Engineer: What surface does this nanobody cover?

Analyst: A mostly helical patch on an anti-sigma factor antagonist from Solirubrobacterales, where hydrophobic side chains lie among polar and charged ones. All structures and binding effects here are computed, not measured.

Engineer: These are the sequences, numbered sequentially rather than by an antibody scheme.

Target: MSLPPHEPPPFSLEQRRAQDGSRVVTVRGEIDLATAPEVQQALGARQDGETALVLDLLGTSFLDSSGIRVLVEAHRHGAAQGVPFRVAGSRPVRELLETTGVAAHLELVDAPPA

Starting nanobody: EVQLVESGGGLVQAGGSLRLSCVASGIDVEESFLAWYRQPPGNERDWVATIYYDDPQYADSVKGRFTVSRDNAKNTLYLQMNSLEPEDTATYYCWDAWKKIWGQGTLVTVSS

Predicted complex (target, then binder):
Amino acid sequence: MSLPPHEPPPFSLEQRRAQDGSRVVTVRGEIDLATAPEVQQALGARQDGETALVLDLLGTSFLDSSGIRVLVEAHRHGAAQGVPFRVAGSRPVRELLETTGVAAHLELVDAPPA
Amino acid sequence: EVQLVESGGGLVQAGGSLRLSCVASGIDVEESFLAWYRQPPGNERDWVATIYYDDPQYADSVKGRFTVSRDNAKNTLYLQMNSLEPEDTATYYCWDAWKKIWGQGTLVTVSS
Repeated sequence: MSLPPHEPPPFSLEQRRAQDGSRVVTVRGEIDLATAPEVQQALGARQDGETALVLDLLGTSFLDSSGIRVLVEAHRHGAAQGVPFRVAGSRPVRELLETTGVAAHLELVDAPPA
Repeated sequence: EVQLVESGGGLVQAGGSLRLSCVASGIDVEESFLAWYRQPPGNERDWVATIYYDDPQYADSVKGRFTVSRDNAKNTLYLQMNSLEPEDTATYYCWDAWKKIWGQGTLVTVSS
């Protein structure tokens, strides 16, 4: 049975290094005013030798404007540093980013690297 | 008080050009994520263009014809519309993502 959850999952954030050298930051739950600073801090904490930064939002059901700001700032910072920034978005996140025009400012991918 | 005021709309023949302006107060356009949307008669609002710092982006239907830009000293967002087509007929709105505020809109009518 695949009914949607009544409540969003609790916010959690974890990181790993993928086989291709990318740093993958995975977020579950919602990104809003309360949680956006933790996401921003994780994205900004560069690791030596990372070849790209990937934000995995496959487990994220909602972003507000503070979440959107985190995404576009991470993209701009990556462009300035020569480190690609990519976002793997759940369906509701991708729909939000597309209808707001924000997706055009980002590099969306289907899944984080292994 | 945050306010966005569009101007520059009007009647233009197909193939023509118009420049829309959106004057902002209460926000700093330099730091804002700003957009143009349009609402064709009887339809919903559609995204047209966004700009954030030096990164303008466009809907496929307007790429190569429309240019979004801003003048930070005048706190104003612009939309240059070239090679206009009748399907560009709409009320054009500017939008600020951070404050979630819309302007009142300016009507563009493109006659064939």

Substitutions are all in the binder, and the reference is the best design so far. Is p.Thr50Ser in CDR2 with p.Trp98Arg in CDR3 an upgrade over the start?

Analyst: No, it's a large predicted downgrade. Binder Thr50 hydrogen-bonds to target His105, while Trp98 lies against target Ile68, Arg69 and Val72. The variant has no reliable pose. Losing the ring and putting positive charge near Arg69 could both hurt, though the serine may contribute.

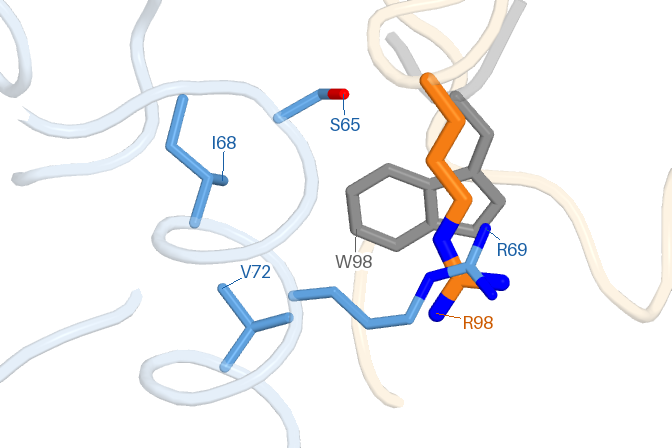
Binder p.Trp98Arg overlaid on the earlier pose near target Ile68, Arg69 and Val72, with the old side chain gray, the new orange and target residues blue. Here and below, any dashes link polar atoms that lie close in one sampled model; only those that persist from model to model count as bonds in the text.

Engineer: Is the variant with p.Phe33Trp in CDR1 and p.Tyr52Phe in CDR2 a poorer binder?

Analyst: Yes, much poorer in the prediction, with no dependable placement. Binder Phe33 sits against target Val72, Val102 and His105, where tryptophan needs more room. Phenylalanine at 52 lacks the hydroxyl for tyrosine's hydrogen bond to target Glu73.

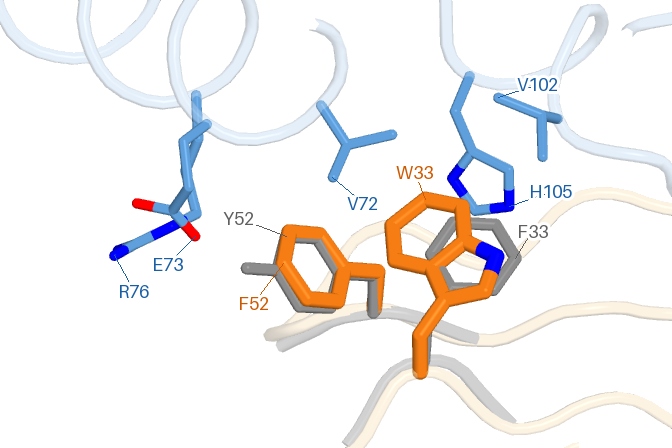
Binder p.Phe33Trp and p.Tyr52Phe overlaid on the earlier pose near target Val72, Glu73 and His105.

Engineer: Does p.Phe33Leu with p.Ile51Leu in CDR2 bring about stronger binding?

Analyst: No, predicted binding weakens sharply and the pose becomes uncertain. Binder Ile51 only grazes target His105, so losing Phe33's flat ring is the likelier cause, though neither change is isolated.

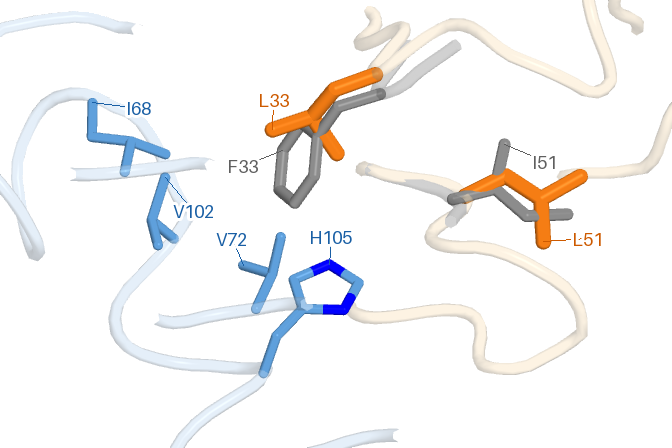
Binder p.Phe33Leu and p.Ile51Leu overlaid on the earlier pose near target Val72, Val102 and His105.

Engineer: Is p.Phe33Leu an upgrade when paired with p.Thr50Asn?

Analyst: No, it's a steep computed downgrade, again without a settled pose. Both original residues touch target His105. Asparagine can hydrogen-bond, but its shape may not suit threonine's place against target Gly101.

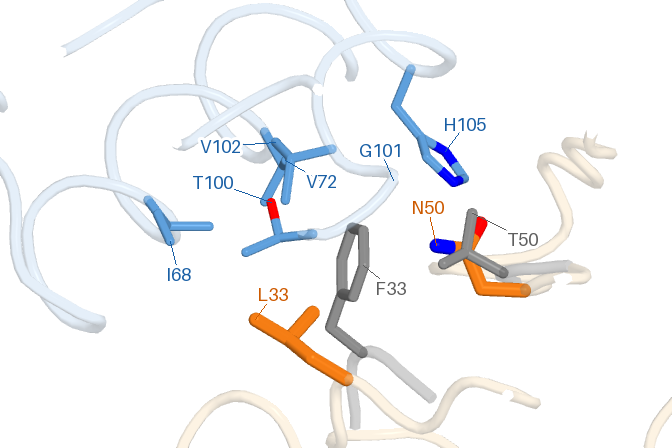
Binder p.Phe33Leu and p.Thr50Asn overlaid on the earlier pose near target Gly101 and His105.

Engineer: Is the variant with p.Gln57Lys in CDR2 and p.Ala97Leu in CDR3 a poorer binder?

Analyst: No, it is predicted to bind better and becomes the reference. Binder Lys57 keeps glutamine's contacts with target Ala104 and His105. Ala97 only brushed target Ser65, whereas Leu97 reaches target Ile68. That hydrophobic contact may help, although the lysine could share the credit. Binder Tyr37 loses its hydrogen bond to the backbone of target Thr100.

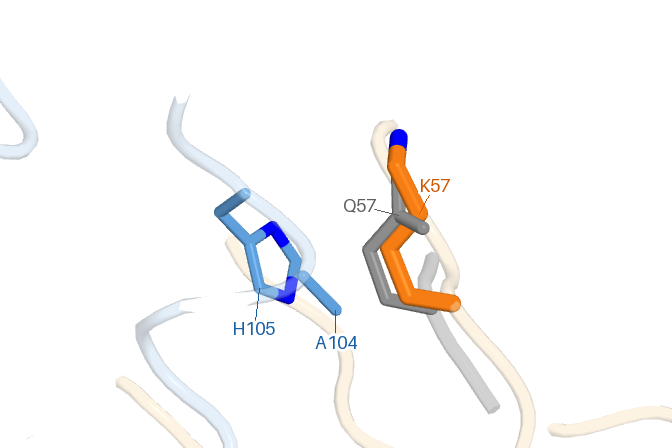
Binder p.Gln57Lys beside target Ala104 and His105.

Engineer: Do p.Tyr53Glu and p.Lys57Trp, both in CDR2, strengthen binding?

Analyst: No, modelled binding weakens. Binder Glu53 keeps tyrosine's contact with target Arg76 but brings negative charge close to target Glu73. Trp57 adds a hydrogen bond to the backbone of target Gly101, yet binder Thr50 loses its contact there and its bond to target His105. Repulsion and disturbed packing may outweigh the gain.

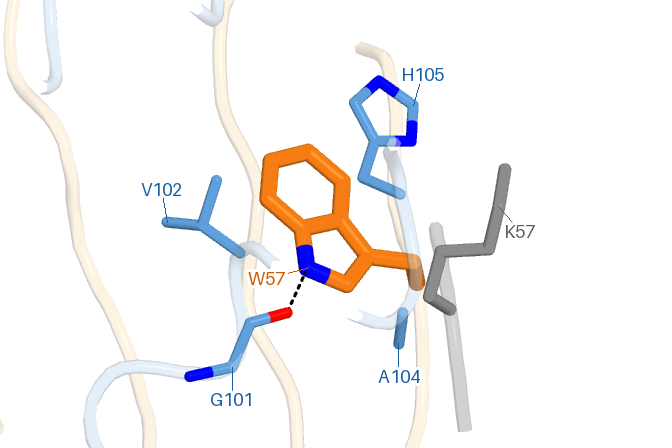
Binder p.Lys57Trp beside target Gly101, Ala104 and His105.

Engineer: Is p.Tyr52Ile with p.Tyr53Phe an upgrade?

Analyst: No, it's a major predicted downgrade, with no trustworthy pose. In the reference, binder Tyr52 spans target Val72, Glu73 and Arg76, and Tyr53 also rests on Arg76. The pair removes a ring and both hydroxyls, probably a poor trade on this partly charged surface.

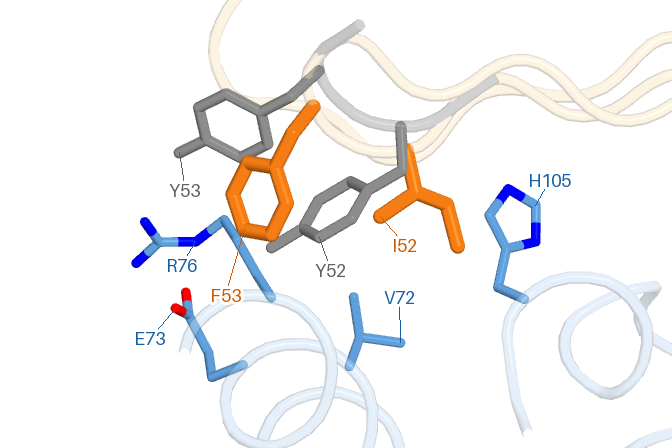
Binder p.Tyr52Ile and p.Tyr53Phe near target Val72, Glu73 and Arg76.

Engineer: Is the p.Phe33Pro and p.Tyr52Lys variant a poorer binder?

Analyst: Yes, far poorer as modelled, and its placement is unresolved. Lysine might in principle pair with target Glu73, but target Arg76 is also nearby. Proline constrains the backbone and is unlikely to replace phenylalanine's cover of target Val102 and His105.

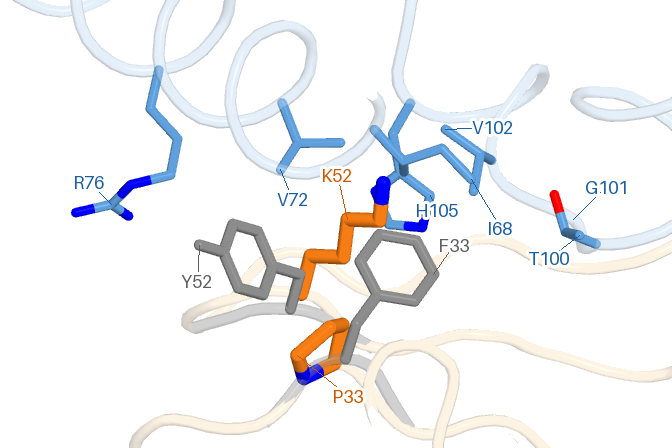
Binder p.Phe33Pro and p.Tyr52Lys overlaid on the earlier pose near target Val72, Arg76 and Val102.

Engineer: Does p.Thr50Leu with p.Asp55Glu in CDR2 bring stronger binding?

Analyst: No, expected binding falls steeply, and no convincing pose emerges. Binder Thr50 and Asp55 both hydrogen-bond to target His105. Leucine's side chain cannot, and glutamate extends the acid by a carbon, so the pair may upset a close polar fit.

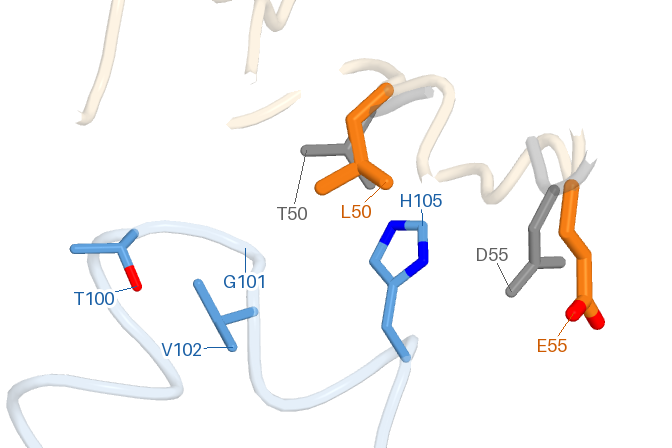
Binder p.Thr50Leu and p.Asp55Glu overlaid on the earlier pose near target Gly101 and His105.

Engineer: Is p.Glu31Asp in CDR1 with p.Pro56Ile in CDR2 an upgrade?

Analyst: No, it's a predicted downgrade. Neither original residue touches the target consistently, and binder Ile56 merely skims target His105. The contacts don't explain the loss, though proline may help shape the loop.

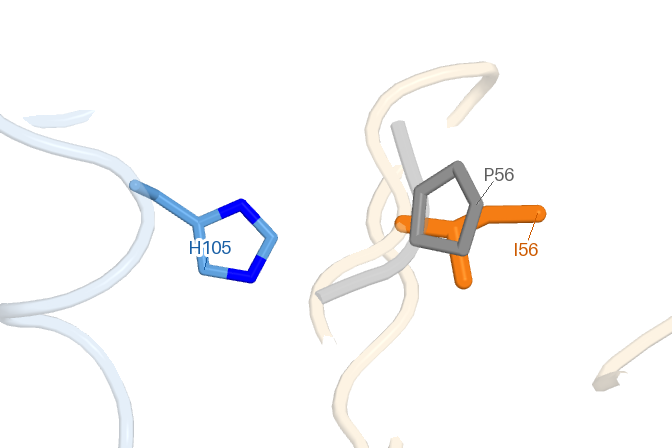
Binder p.Pro56Ile near target His105.

Engineer: Is p.Pro56Ile combined with p.Lys57Arg a poorer binder?

Analyst: Yes, a poorer one by prediction. Binder Arg57 retains lysine's contacts with target Ala104 and His105 and adds a hydrogen bond to the Ala104 backbone, while Ile56 again makes only glancing contact. Both variants lacking Pro56 fare worse, which suggests, without proving, that its rigidity matters.

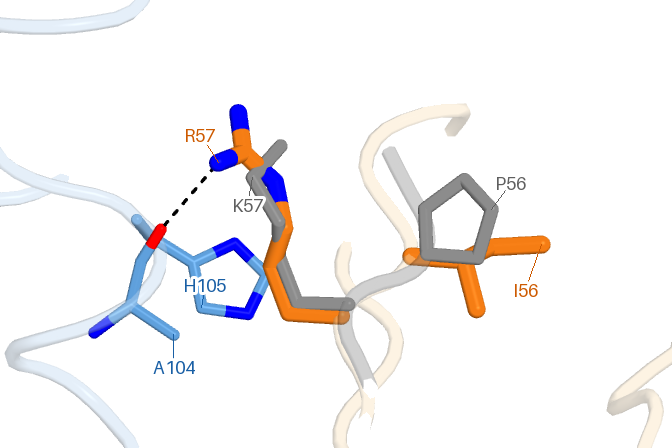
Binder p.Lys57Arg and p.Pro56Ile beside target Ala104 and His105.

Engineer: Does p.Phe33Ile with p.Trp98Ala bring about stronger binding?

Analyst: No, computed binding weakens greatly, leaving no credible pose. Two rings disappear together, one from target Val102 and His105, the other from target Ile68, Arg69 and Val72. The smaller replacements probably leave hydrophobic surface uncovered.

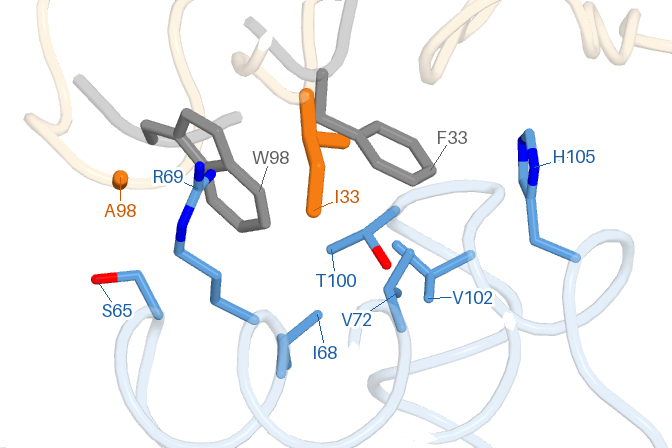
Binder p.Phe33Ile and p.Trp98Ala near target Ile68, Arg69, Val102 and His105.

Engineer: Is p.Phe33Met with p.Tyr53Phe an upgrade?

Analyst: No, it's a modelled downgrade. Binder Met33 keeps phenylalanine's contacts and also reaches target Val72, and Phe53 still meets target Arg76. However, binder Thr50 loses its target Gly101 contact and His105 hydrogen bond, and Leu97 leaves target Ile68. Flexible methionine may fill the space without supporting its neighbours as well.

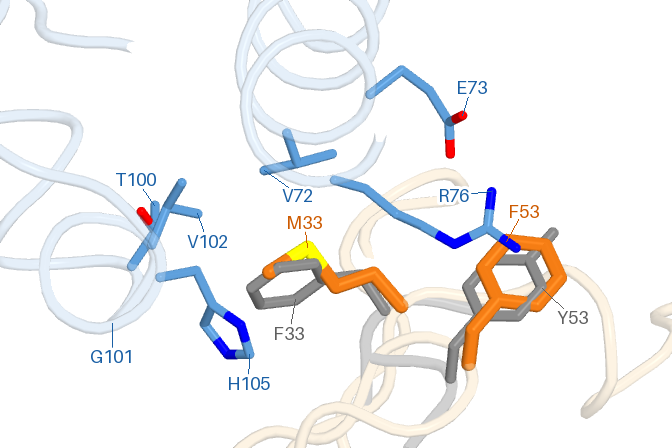
Binder p.Phe33Met and p.Tyr53Phe near target Val72, Arg76 and His105.

Engineer: Is the p.Ile51Tyr and p.Leu97Tyr variant a poorer binder?

Analyst: Yes, it is predicted to be poorer. Binder position 51 has no lasting target contact either way. Tyr97 trades leucine's contact with target Ile68 for target Thr100 and Val102, hydrogen-bonding to the Thr100 backbone. Binder Tyr37 switches its backbone bond from target Thr99 to Thr100. Leaving Ile68 may be costly, or Tyr51 may strain the nanobody itself.

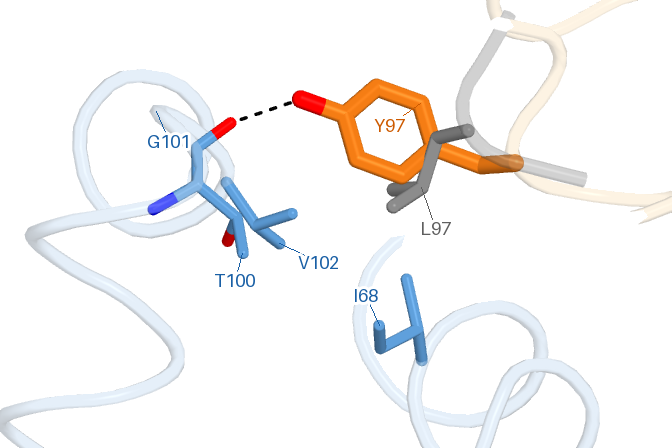
Binder p.Leu97Tyr among target Ile68, Thr100 and Val102.

Engineer: Does p.Phe33Trp with p.Ile51Tyr strengthen binding?

Analyst: No, predicted binding drops heavily. Binder Trp33 adds target Val72 to phenylalanine's contacts, Tyr51 stays off the target, and Tyr52 loses target Arg76. The larger ring may displace its neighbour, but these contacts hardly explain so big a loss.

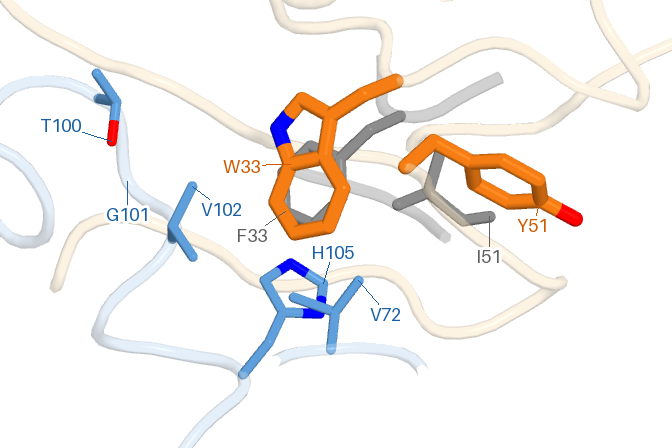
Binder p.Phe33Trp and p.Ile51Tyr, with target Val72, Val102 and His105.

Engineer: Is p.Val29Leu in CDR1 with p.Lys100Thr in CDR3 an upgrade?

Analyst: Yes, it's a predicted upgrade and becomes the reference. Binder position 29 remains off the interface. Binder Lys100 has no stable contact in the previous reference, and its replacement just brushes target Ser65. Binder Tyr37 and Trp47 now pack against target Thr100, with Tyr37's backbone bond moving there from target Thr99. Binder Tyr52 loses its target Glu73 bond and Arg76 contact. The benefit may be an indirect reseating, attributable to neither substitution alone.

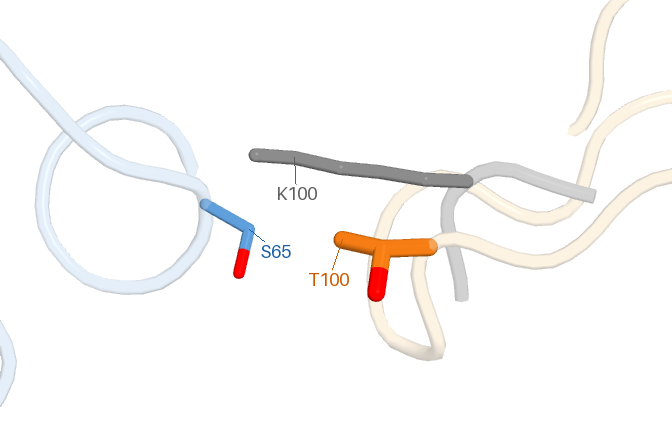
Binder p.Lys100Thr near target Ser65.

Engineer: Is the p.Tyr53Gln and p.Asp55Ser variant a poorer binder?

Analyst: Yes, poorer in the prediction. Binder Gln53 still touches target Arg76, but Ser55 loses aspartate's hydrogen bond to target His105 and scarcely reaches it. Binder Tyr52 regains its bond to target Glu73 and Trp98 its contact with target Val72, apparently too little compensation.

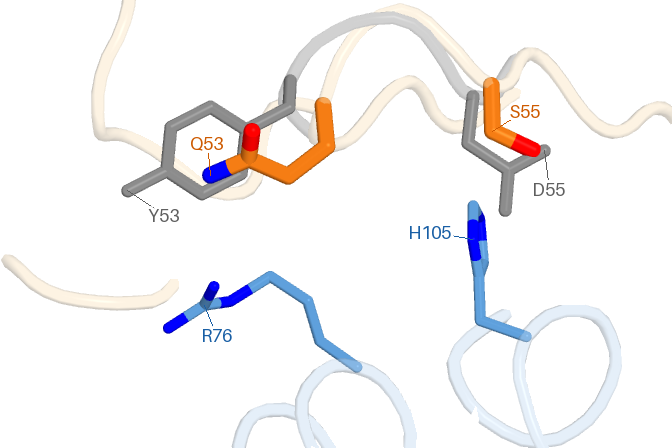
Binder p.Tyr53Gln and p.Asp55Ser beside target Arg76 and His105.

Engineer: Does p.Phe33Tyr with p.Thr100Glu bring about stronger binding?

Analyst: No, expected binding is much weaker. Binder Tyr33 keeps the ring's contacts and adds a hydrogen bond to target His105, while Glu100 bonds to target Ser65. Other bonds return too, but binder Thr50 loses target Gly101. The contacts leave the size of the loss unexplained, though burying polar groups may cost more than their bonds repay.

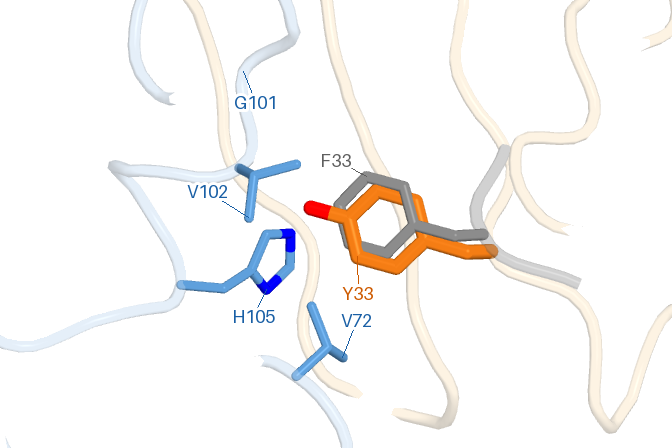
Binder p.Phe33Tyr among target Val72, Gly101, Val102 and His105.

Engineer: Which design is best overall?

Analyst: The one carrying p.Val29Leu, p.Gln57Lys, p.Ala97Leu and p.Lys100Thr. It is predicted to bind far better than the start, with a confidently modelled interface.

Final nanobody: EVQLVESGGGLVQAGGSLRLSCVASGIDLEESFLAWYRQPPGNERDWVATIYYDDPKYADSVKGRFTVSRDNAKNTLYLQMNSLEPEDTATYYCWDLWKTIWGQGTLVTVSS

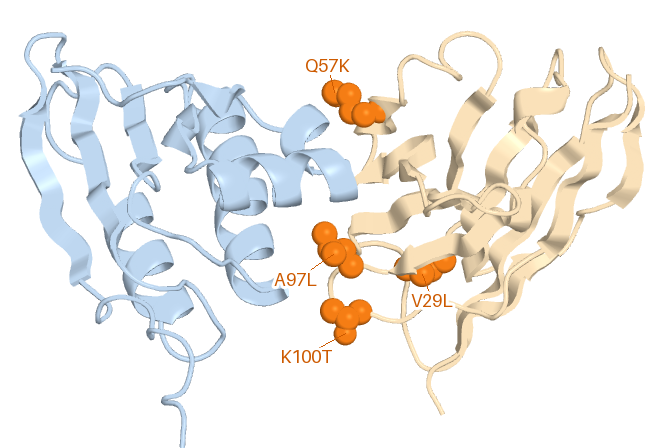
The final complex, with the target pale blue, the binder pale orange and side chains differing from the start as orange spheres.

Engineer: What does this target want from a binder?

Analyst: The predictions favor phenylalanine at binder position 33, against target Val72, Val102 and His105, with the short polar Thr50 and Asp55 hydrogen-bonding to that histidine. Framework Tyr37 and Trp47 cover target Thr100, and binder Lys57 lies along target Ala104 and His105. Binder rings at 52, 53 and 98 meet target Val72, Arg76 and Arg69 respectively. Leucine at binder 29 and 97 and threonine at 100 accompany the gains, although none makes a firm contact in the final model.

Since every variant changes two residues, individual preferences remain inferences. The predictions argue against replacing binder Phe33 or Pro56, stripping those rings, disturbing the bonds to target His105 or placing an acid near target Glu73. They also give no reason to chase extra hydrogen bonds at the expense of the existing fit.